Researcher: The target is a cyclic nucleotide-binding domain-containing protein from Hyphomicrobium sp., and the chain may be only one domain of it. The binder is a 71-residue minibinder.
Target sequence: MAIDALVKPFLLLPLFQGLKPLQLTEIVRRADRIIYRPGDVIIEEDQPGEAAIIIVSGEAVRLQNDEPGNAAQPIAEGSMIGELAMLVETVHASTIVARTTVKALRLTRSEMHEAMADDPRLADHLTQKITARLHRLAQELRSVDQALADIAGIEAIVQAQVPPAFTASPLH
Starting binder sequence: QDDDDDEESEAERRYKRLKDEFLAYFDFILEIASFDDPKDKKFIEVILEVLPVLIYFKEYDKAEEVLRRFQ

Predicted complex (target, then binder):
């Protein structure tokens, strides 16, 4: 598959938006081409992550751990799996399995680190994008933290309203 | 009551996922610093913006690691 055709999936990835065409071409050139058959494990929960996987064609599913039944989450073409694993040492949070034949690009952490070392502007771009994500995550974390505090406050109010007769057998 | 209990459990799982994701992206920033001058102004500005967040969420071990690496 020609490099030009492989660049299109990267253009839609938020992490790479705003990169110049030569920078994107270099990233694509460093990627490995991989084909997964239906049923192949693309990433496995709790295993070390070494790469991101970009789905060029086909469909995968994220298995829902601790959920009974068939609540698998579909993962479409153009999705990036394991973005963190191409950036930092980490473990996979879930298992993802190919549902159909999947043609994918694999970007290893070592190749990304070499690309950043070779091109300081790429490193600056990724730093900017990741910093923006940190700010968004901080806001989301504060929102969830407040929701947890509100729930705890409601539970404390309810507990304070329970009459003493319900808490123990005082006649013993 | 069931809705409240379910909402709390889901919020706790979401909180853990968000915090794990935040810390992982922050590890990326630390990896970049190990390739560049750790006193680069752009990097110091990012650290100063993120460090209060680590303290807010009681990630004291991570905050200590940051301070140790960039003194």
């Amino acid at each position: 598959m020609a490099i030009d055709a492989l660049v299109k999936p990267f253009l839609l990835l938020p992490l790479f938006q705003g990169l110049k065409p030569l920078q994107l071409t270099e990233i694509v050139r460093r990627a490995d081409r991989i084909i997964y058959r239906p049923g192949d494990v693309i990433i496995e929960e709790d295993q070390p992550g070494e790469a991101a996987i970009i789905i060029v064609s086909g469909e995968a599913v994220r298995l829902q751990n601790d959920e009974p039944g068939n609540a698998a989450q579909p993962i479409a073409e153009g999705s990036m799996i394991g973005e963190l694993a191409m950036l930092v040492e980490t473990v996979h949070a879930s298992t993802i399995v190919a549902r159909t034949t999947v043609k994918a690009l694999r970007l290893t952490r070592s190749e990304m680190h070499e690309a950043m070392a070779d091109d300081p502007r790429l490193a600056d771009h990724l730093t900017q994008k990741i910093t923006a994500r940190l700010h968004r995550l901080a806001q989301e974390l504060r929102s969830v933290d407040q929701a947890l505090a509100d729930i705890a406050g409601i539970e404390a109010i309810v507990q304070a309203q329970v009459p003493p007769a319900f808490t123990a057998s005082p006649l013993h | 009551q069931d809705d409240d209990d379910d909402e709390e459990s889901e919020a706790e799982r979401r909180y853990k996922r968000l915090k794990d994701e935040f810390l992982a992206y922050f590890d990326f920033i630390l990896e970049i610093a190990s390739f560049d001058d750790p006193k680069d102004k752009k990097f110091i500005e990012v650290i100063l913006e993120v460090l209060p967040v680590l303290i807010y969420f009681k990630e004291y071990d991570k905050a200590e690691e940051v301070l140790r690496r960039f003194q």
Where does the binder sit, and how firm is this evidence?

Modeller: It sits on a mostly helical surface. The target's L84, L87, M116, I130, L134, L137 and L141 make it greasy, while E83, D124, R133, E140, R142 and D145 add charge. The binder's first helix covers most of this, and its second adds contacts such as K42 with the target's D124. Structures and outcomes alike are computed by a prediction model, and no experiment has checked them.

Researcher: The first change is I32→L, late in helix 1. Following it, how does the binder compare with the reference?

Modeller: I32 packs against the target's M116. The candidate is predicted to bind comparably, so the reference keeps I32. L32 makes only light contact with the target's M116, A123 and T127. Both side chains are greasy and similar in size, which probably explains the small effect.

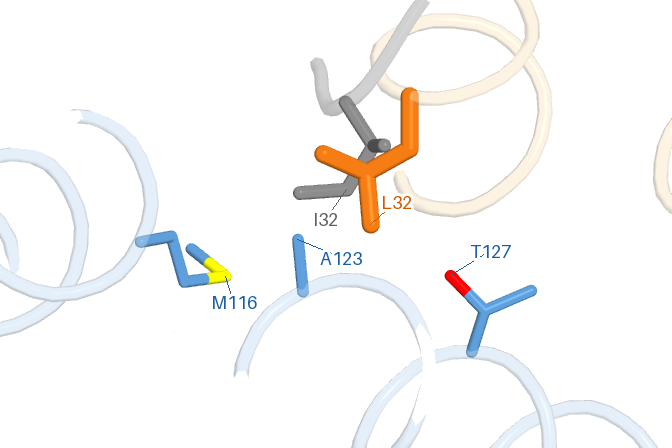
I32→L near the target's M116, A123 and T127, with the old side chain gray, the new one orange and the target's residues blue. Throughout, dashed lines are the polar contacts of just the one model drawn; the discussion ignores those that don't recur across predictions.

Researcher: Does L18→F, in the first half of helix 1, do anything to binding?

Modeller: L18 lies against the target's E140 and L141. Yes, the change is predicted to weaken binding, and the reference stays as it is. F18 keeps both contacts, but three neighbours lose theirs: E12 with the target's L148, Y15 with D145 and E21 with L137. The larger aromatic ring may fit only at its neighbours' expense.

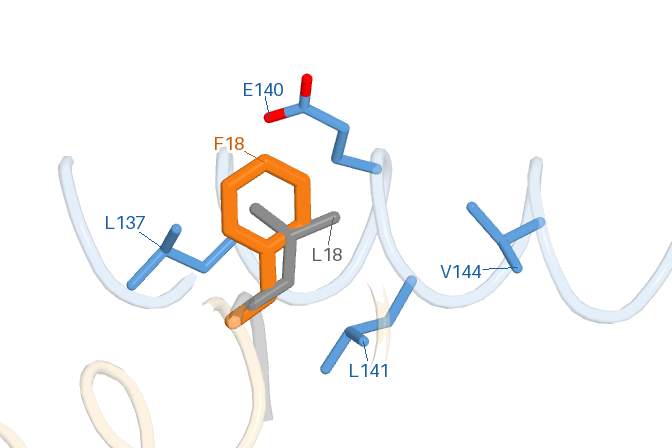
L18→F beside the target's L137, E140, L141 and V144.

Researcher: Next door, K19→E reverses a charge. Does it weaken or strengthen the grip on the target?

Modeller: K19 rests on the target's L141. The model expects a weaker grip, so K19 stays. E19 hardly reaches L141, and F26 and F57 lose their packing on the target's L134 and R142. A likely reason is that the shorter, acidic side chain covers leucine less well than lysine's long carbon chain.

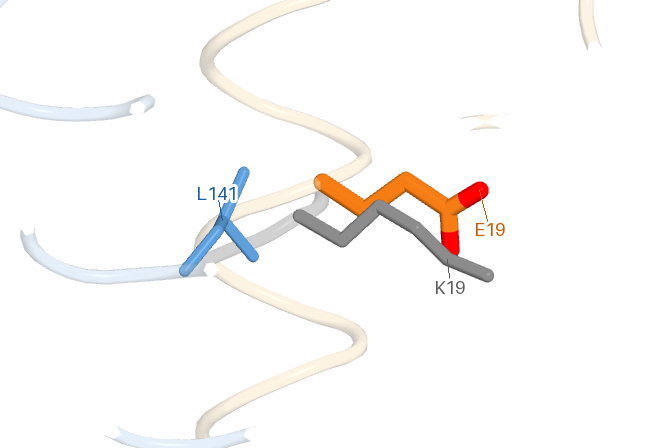
K19→E beside the target's L141.

Researcher: Label the E21→Q candidate, mid-helix 1, as gain, loss or neutral.

Modeller: E21 packs on the target's L137. Neutral, by prediction, and the reference is unchanged. Q21 only grazes the target's L84 and L137. Glutamine is about the same size but uncharged, and E21 has no charged partner here, so losing the charge plausibly costs little.

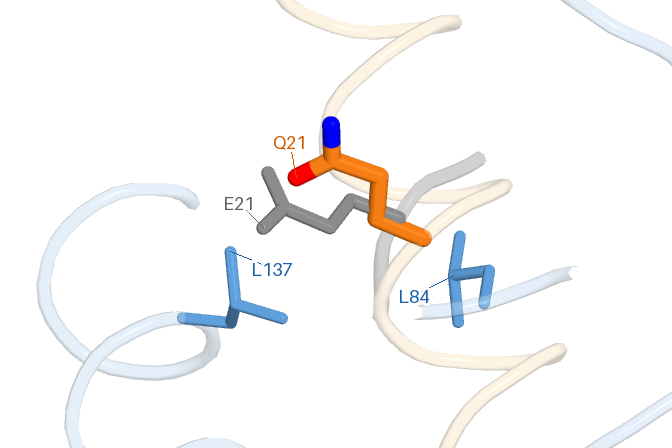
E21→Q near the target's L84 and L137.

Researcher: Following F28→M, further along helix 1, how does the binder compare with the reference?

Modeller: F28 packs on the target's L87, V88, M116, L126 and I130. The candidate is predicted to bind better, so M28 enters the reference. M28 touches L84, L87 and I130. Nearby, E21 gains a salt bridge with the target's R133, while Y25 loses its hydrogen bonds to E83 and R133. Perhaps flexible methionine stays greasy enough for this patch while taking less room than the ring.

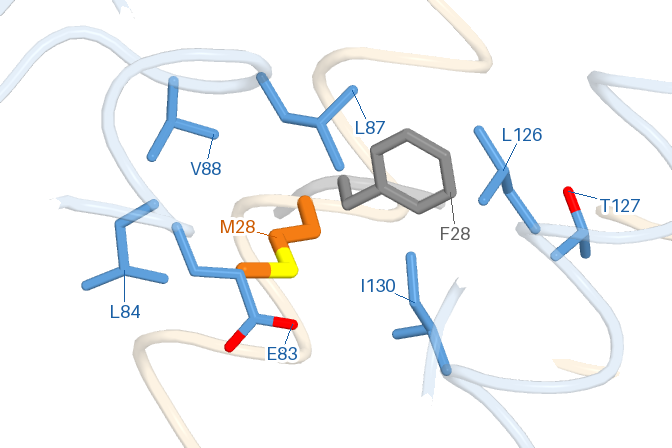
F28→M among the target's E83, L84, L87, V88, L126, T127 and I130.

Researcher: Does I29→R/I32→V, two changes on helix 1, do anything to binding?

Modeller: I29 packs on the target's T127 and I130, and I32 on M116. Yes, the pair is predicted to weaken binding, and neither change is kept. R29 adds L134 and a hydrogen bond to T131, and V32 reaches M116, T127 and I130. Against that, A11 and E12 lose the target's L148, and K42 loses its salt bridge with D124. A charged arginine may suit this greasy area poorly, but the two changes can't be separated here.

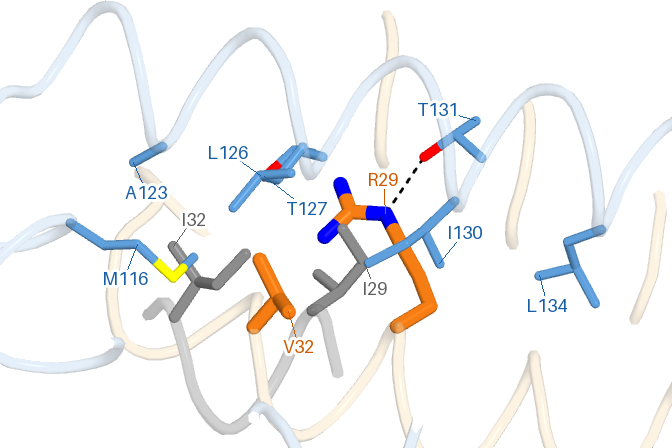
I29→R/I32→V near the target's M116, A123, L126, T127, I130, T131 and L134.

Researcher: Y25→N puts a small polar side chain in the middle of helix 1. Weaker or stronger grip?

Modeller: In the current reference, Y25 packs on the target's I130, R133 and L134. The grip is predicted to strengthen, and N25 is carried forward. N25 still touches I130 and L134 and now hydrogen-bonds to R133, although E21 gives up its salt bridge with that arginine. A compact polar group beside a charged residue is a plausible reason.

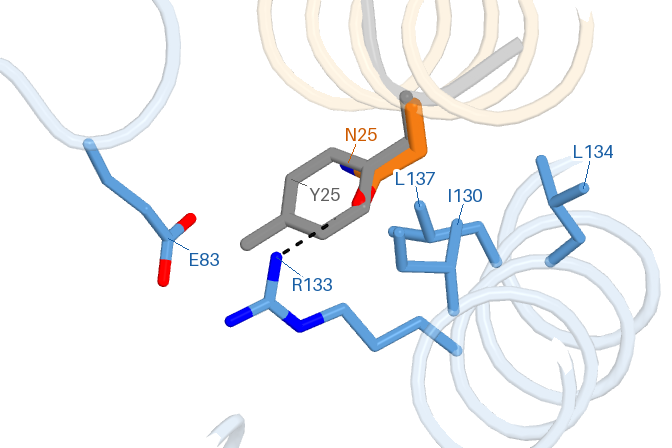
Y25→N beside the target's E83, I130, R133, L134 and L137.

Researcher: Label V53→L, on helix 2, as gain, loss or neutral.

Modeller: V53 packs on the target's A138. Neutral, according to the model, so V53 stays. L53 adds L134 to that contact, and V50 and F57 also pick up packing, but Y56 loses its hydrogen bond to the target's D145. The extra greasy contact and the lost polar one may roughly cancel.

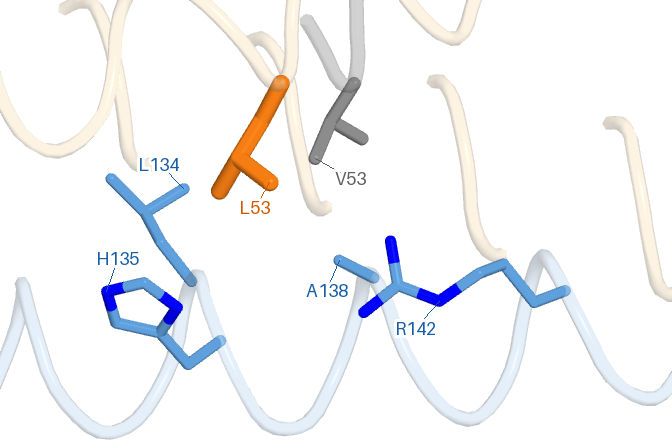
V53→L near the target's L134, H135, A138 and R142.

Researcher: Y15→R/I32→L joins a new change early in helix 1 to one already tried alone. How does it compare with the reference?

Modeller: Y15 packs on the target's L141, V144 and D145, and I32 on M116, A123 and L126. The pair is predicted to bind better, and both R15 and L32 join the reference. R15 forms a salt bridge with D145 and packs on V144 and L148, while L32 keeps its contacts and adds L87. Opposite charges at R15 and D145 offer a likely reason. I32→L alone was neutral, but in an earlier reference, so the credit isn't settled.

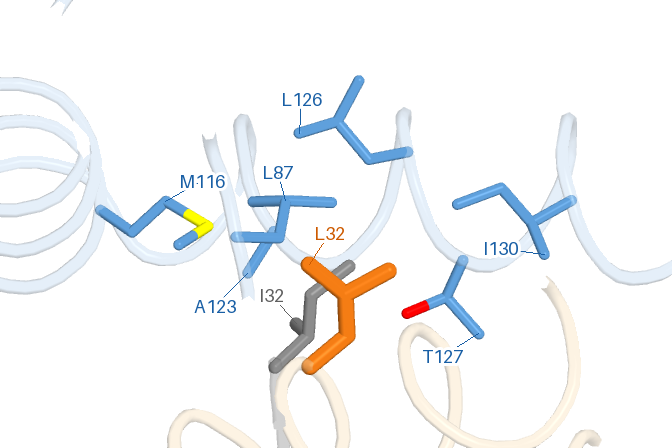
I32→L, from the paired change, near the target's L87, M116, A123, L126, T127 and I130.

Researcher: Does A24→D/F35→Y, mid-helix and near the end of helix 1, do anything to binding?

Modeller: A24 packs on the target's L84, and F35 on H113, M116, A117 and A123. Yes, it is predicted to weaken binding, so the reference keeps A24 and F35. Yet D24 still touches L84, and Y35 keeps all its packing while its side chain hydrogen-bonds to both the backbone and the side chain of H113. K42 loses the target's T127, but the contacts don't really explain the result.

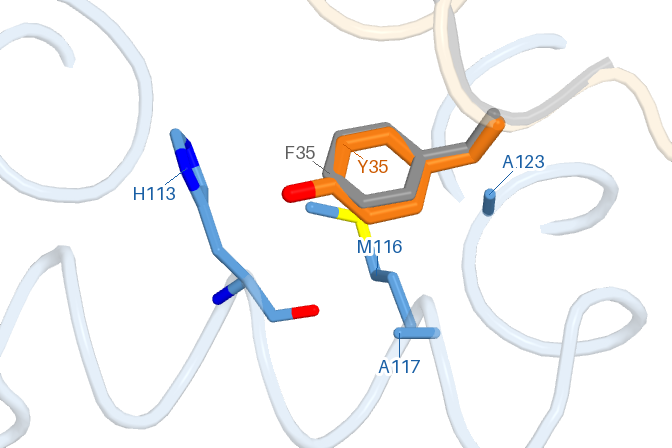
F35→Y near the target's H113, M116, A117 and A123.

Researcher: I29→F returns to a position tried earlier with arginine. Does it weaken or strengthen the grip?

Modeller: I29 packs on the target's T127 and I130. Neither: the predicted grip is essentially unchanged, and I29 stays. F29 trades I130 for L134 and keeps T127. One greasy side chain replaces another, which may be why little changes.

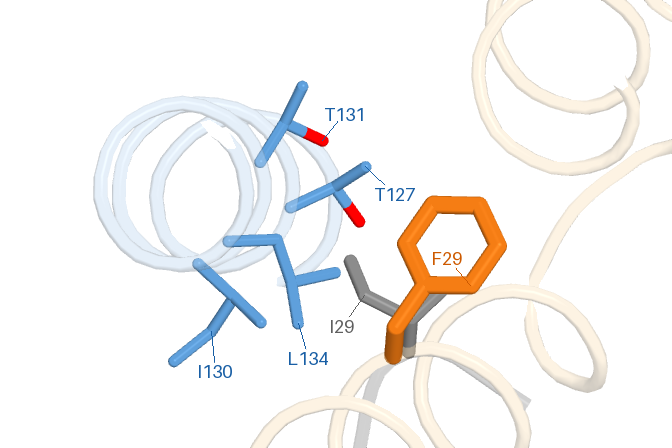
I29→F near the target's T127, I130, T131 and L134.

Researcher: Now A24→D/I29→F/F35→Y together. Gain, loss or neutral?

Modeller: The old residues are those just described: A24 on the target's L84, I29 on T127 and I130, and F35 around H113. A predicted gain, so D24, F29 and Y35 all enter the reference. Each new side chain makes the same contacts as before. Elsewhere, F22 gains the target's L141 and L32 gains T127 and I130, while E12 loses L148. The three seem to depend on one another, since the first and last were worse as a pair and the middle one neutral alone. The contacts don't show why.

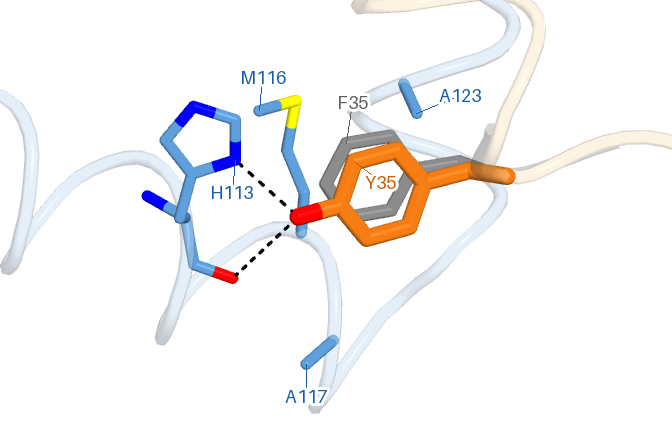
F35→Y near the target's H113, M116, A117 and A123, with the old binder laid onto the new pose.

Researcher: Following D36→Y, in the loop after helix 1, how does the binder compare with the reference?

Modeller: D36 sits close to the target's D124, two like charges. The candidate is nevertheless predicted to bind worse, and D36 stays. Y36 removes that clash of charge, hydrogen-bonds to D124 and to the backbone of A123 and D124, and packs on D124 and T127. F29 loses its packing on T127, but that seems a thin explanation. The contacts leave this one open.

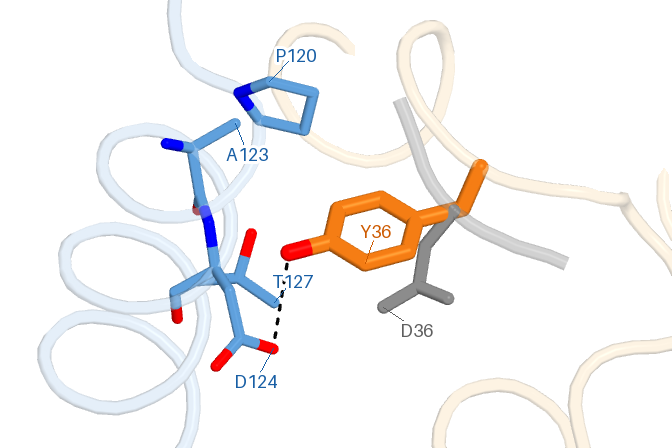
D36→Y near the target's P120, A123, D124 and T127.

Researcher: Does Q1→S, at the very start of the chain, do anything to binding?

Modeller: Q1 has no steady contact with the target. Not really; the prediction is neutral, and the reference keeps Q1. S1 makes no steady contact either, so a small effect is what its position would suggest.

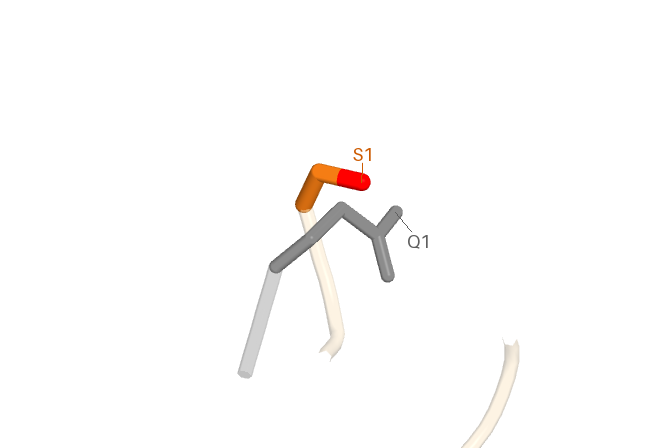
Q1→S, with no target residue close enough to be drawn.

Researcher: E31→V/D36→Y/V46→I spans helix 1, the loop and helix 2. Weaker or stronger grip?

Modeller: E31 packs on the target's V88 and H113, D36 lies near D124, and V46 packs on T131. The grip is predicted to weaken, and none of the three is kept. V31 barely meets L87, V88 and H113, Y36 again bonds to D124, and I46 stays on T131. E49 also loses its salt bridge with the target's R142. D36→Y was already worse alone, so it may account for much of this; the other two aren't isolated.

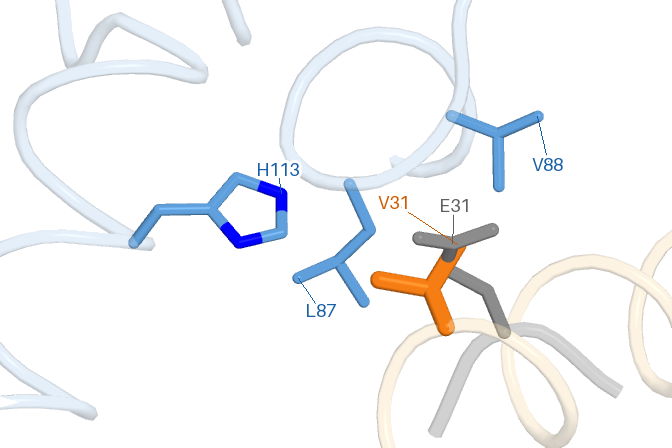
E31→V near the target's L87, V88 and H113.

Researcher: Which design stands as the best overall, and how far is it from the start?

Modeller: It is the reference carrying R15, D24, N25, M28, F29, L32 and Y35. It is predicted to bind far better than the starting design, and the model is confident of its interface.
Final binder sequence: QDDDDDEESEAERRRKRLKDEFLDNFDMFLELASYDDPKDKKFIEVILEVLPVLIYFKEYDKAEEVLRRFQ

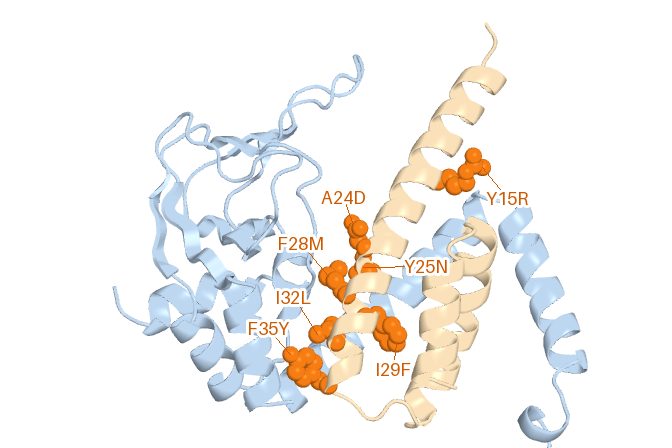
The whole final complex, with the target pale blue, the binder pale orange and the side chains that differ from the start shown as orange spheres.

Researcher: What does this target want from a binder?

Modeller: The predictions favor a greasy first helix with polar groups placed where the target offers partners. L18, F22, M28, F29 and L32 cover the target's leucines, I130 and M116. Position 18 favors leucine over phenylalanine, and 28 favors methionine over phenylalanine. Position 32 accepts isoleucine or leucine. At 29, isoleucine and phenylalanine score alike on their own; arginine appears only in a losing pair.

Researcher: And the polar positions?

Modeller: Asparagine at 25 is favored over tyrosine and bonds to the target's R133. Arginine at 15 came in with a winning pair, but its salt bridge with D145 is not among the final model's steady contacts, so its role is uncertain. In the final model, R14 pairs with the target's E140, K42 with D124 and E49 with R142, and Y56 bonds to D145. These four were never varied, so they are sensible to keep rather than proven to matter. Y35 bonds to H113, but it helped only alongside D24 and F29.

Researcher: What should a designer avoid?

Modeller: An acid at 19, where lysine covers the target's L141, and tyrosine at 36, despite its attractive contacts. Positions 1, 21 and 53 tolerated the single changes tried, so they look like poor places to seek large gains. The broader lesson is that added contacts don't guarantee a better prediction, and that changes can behave differently together than apart.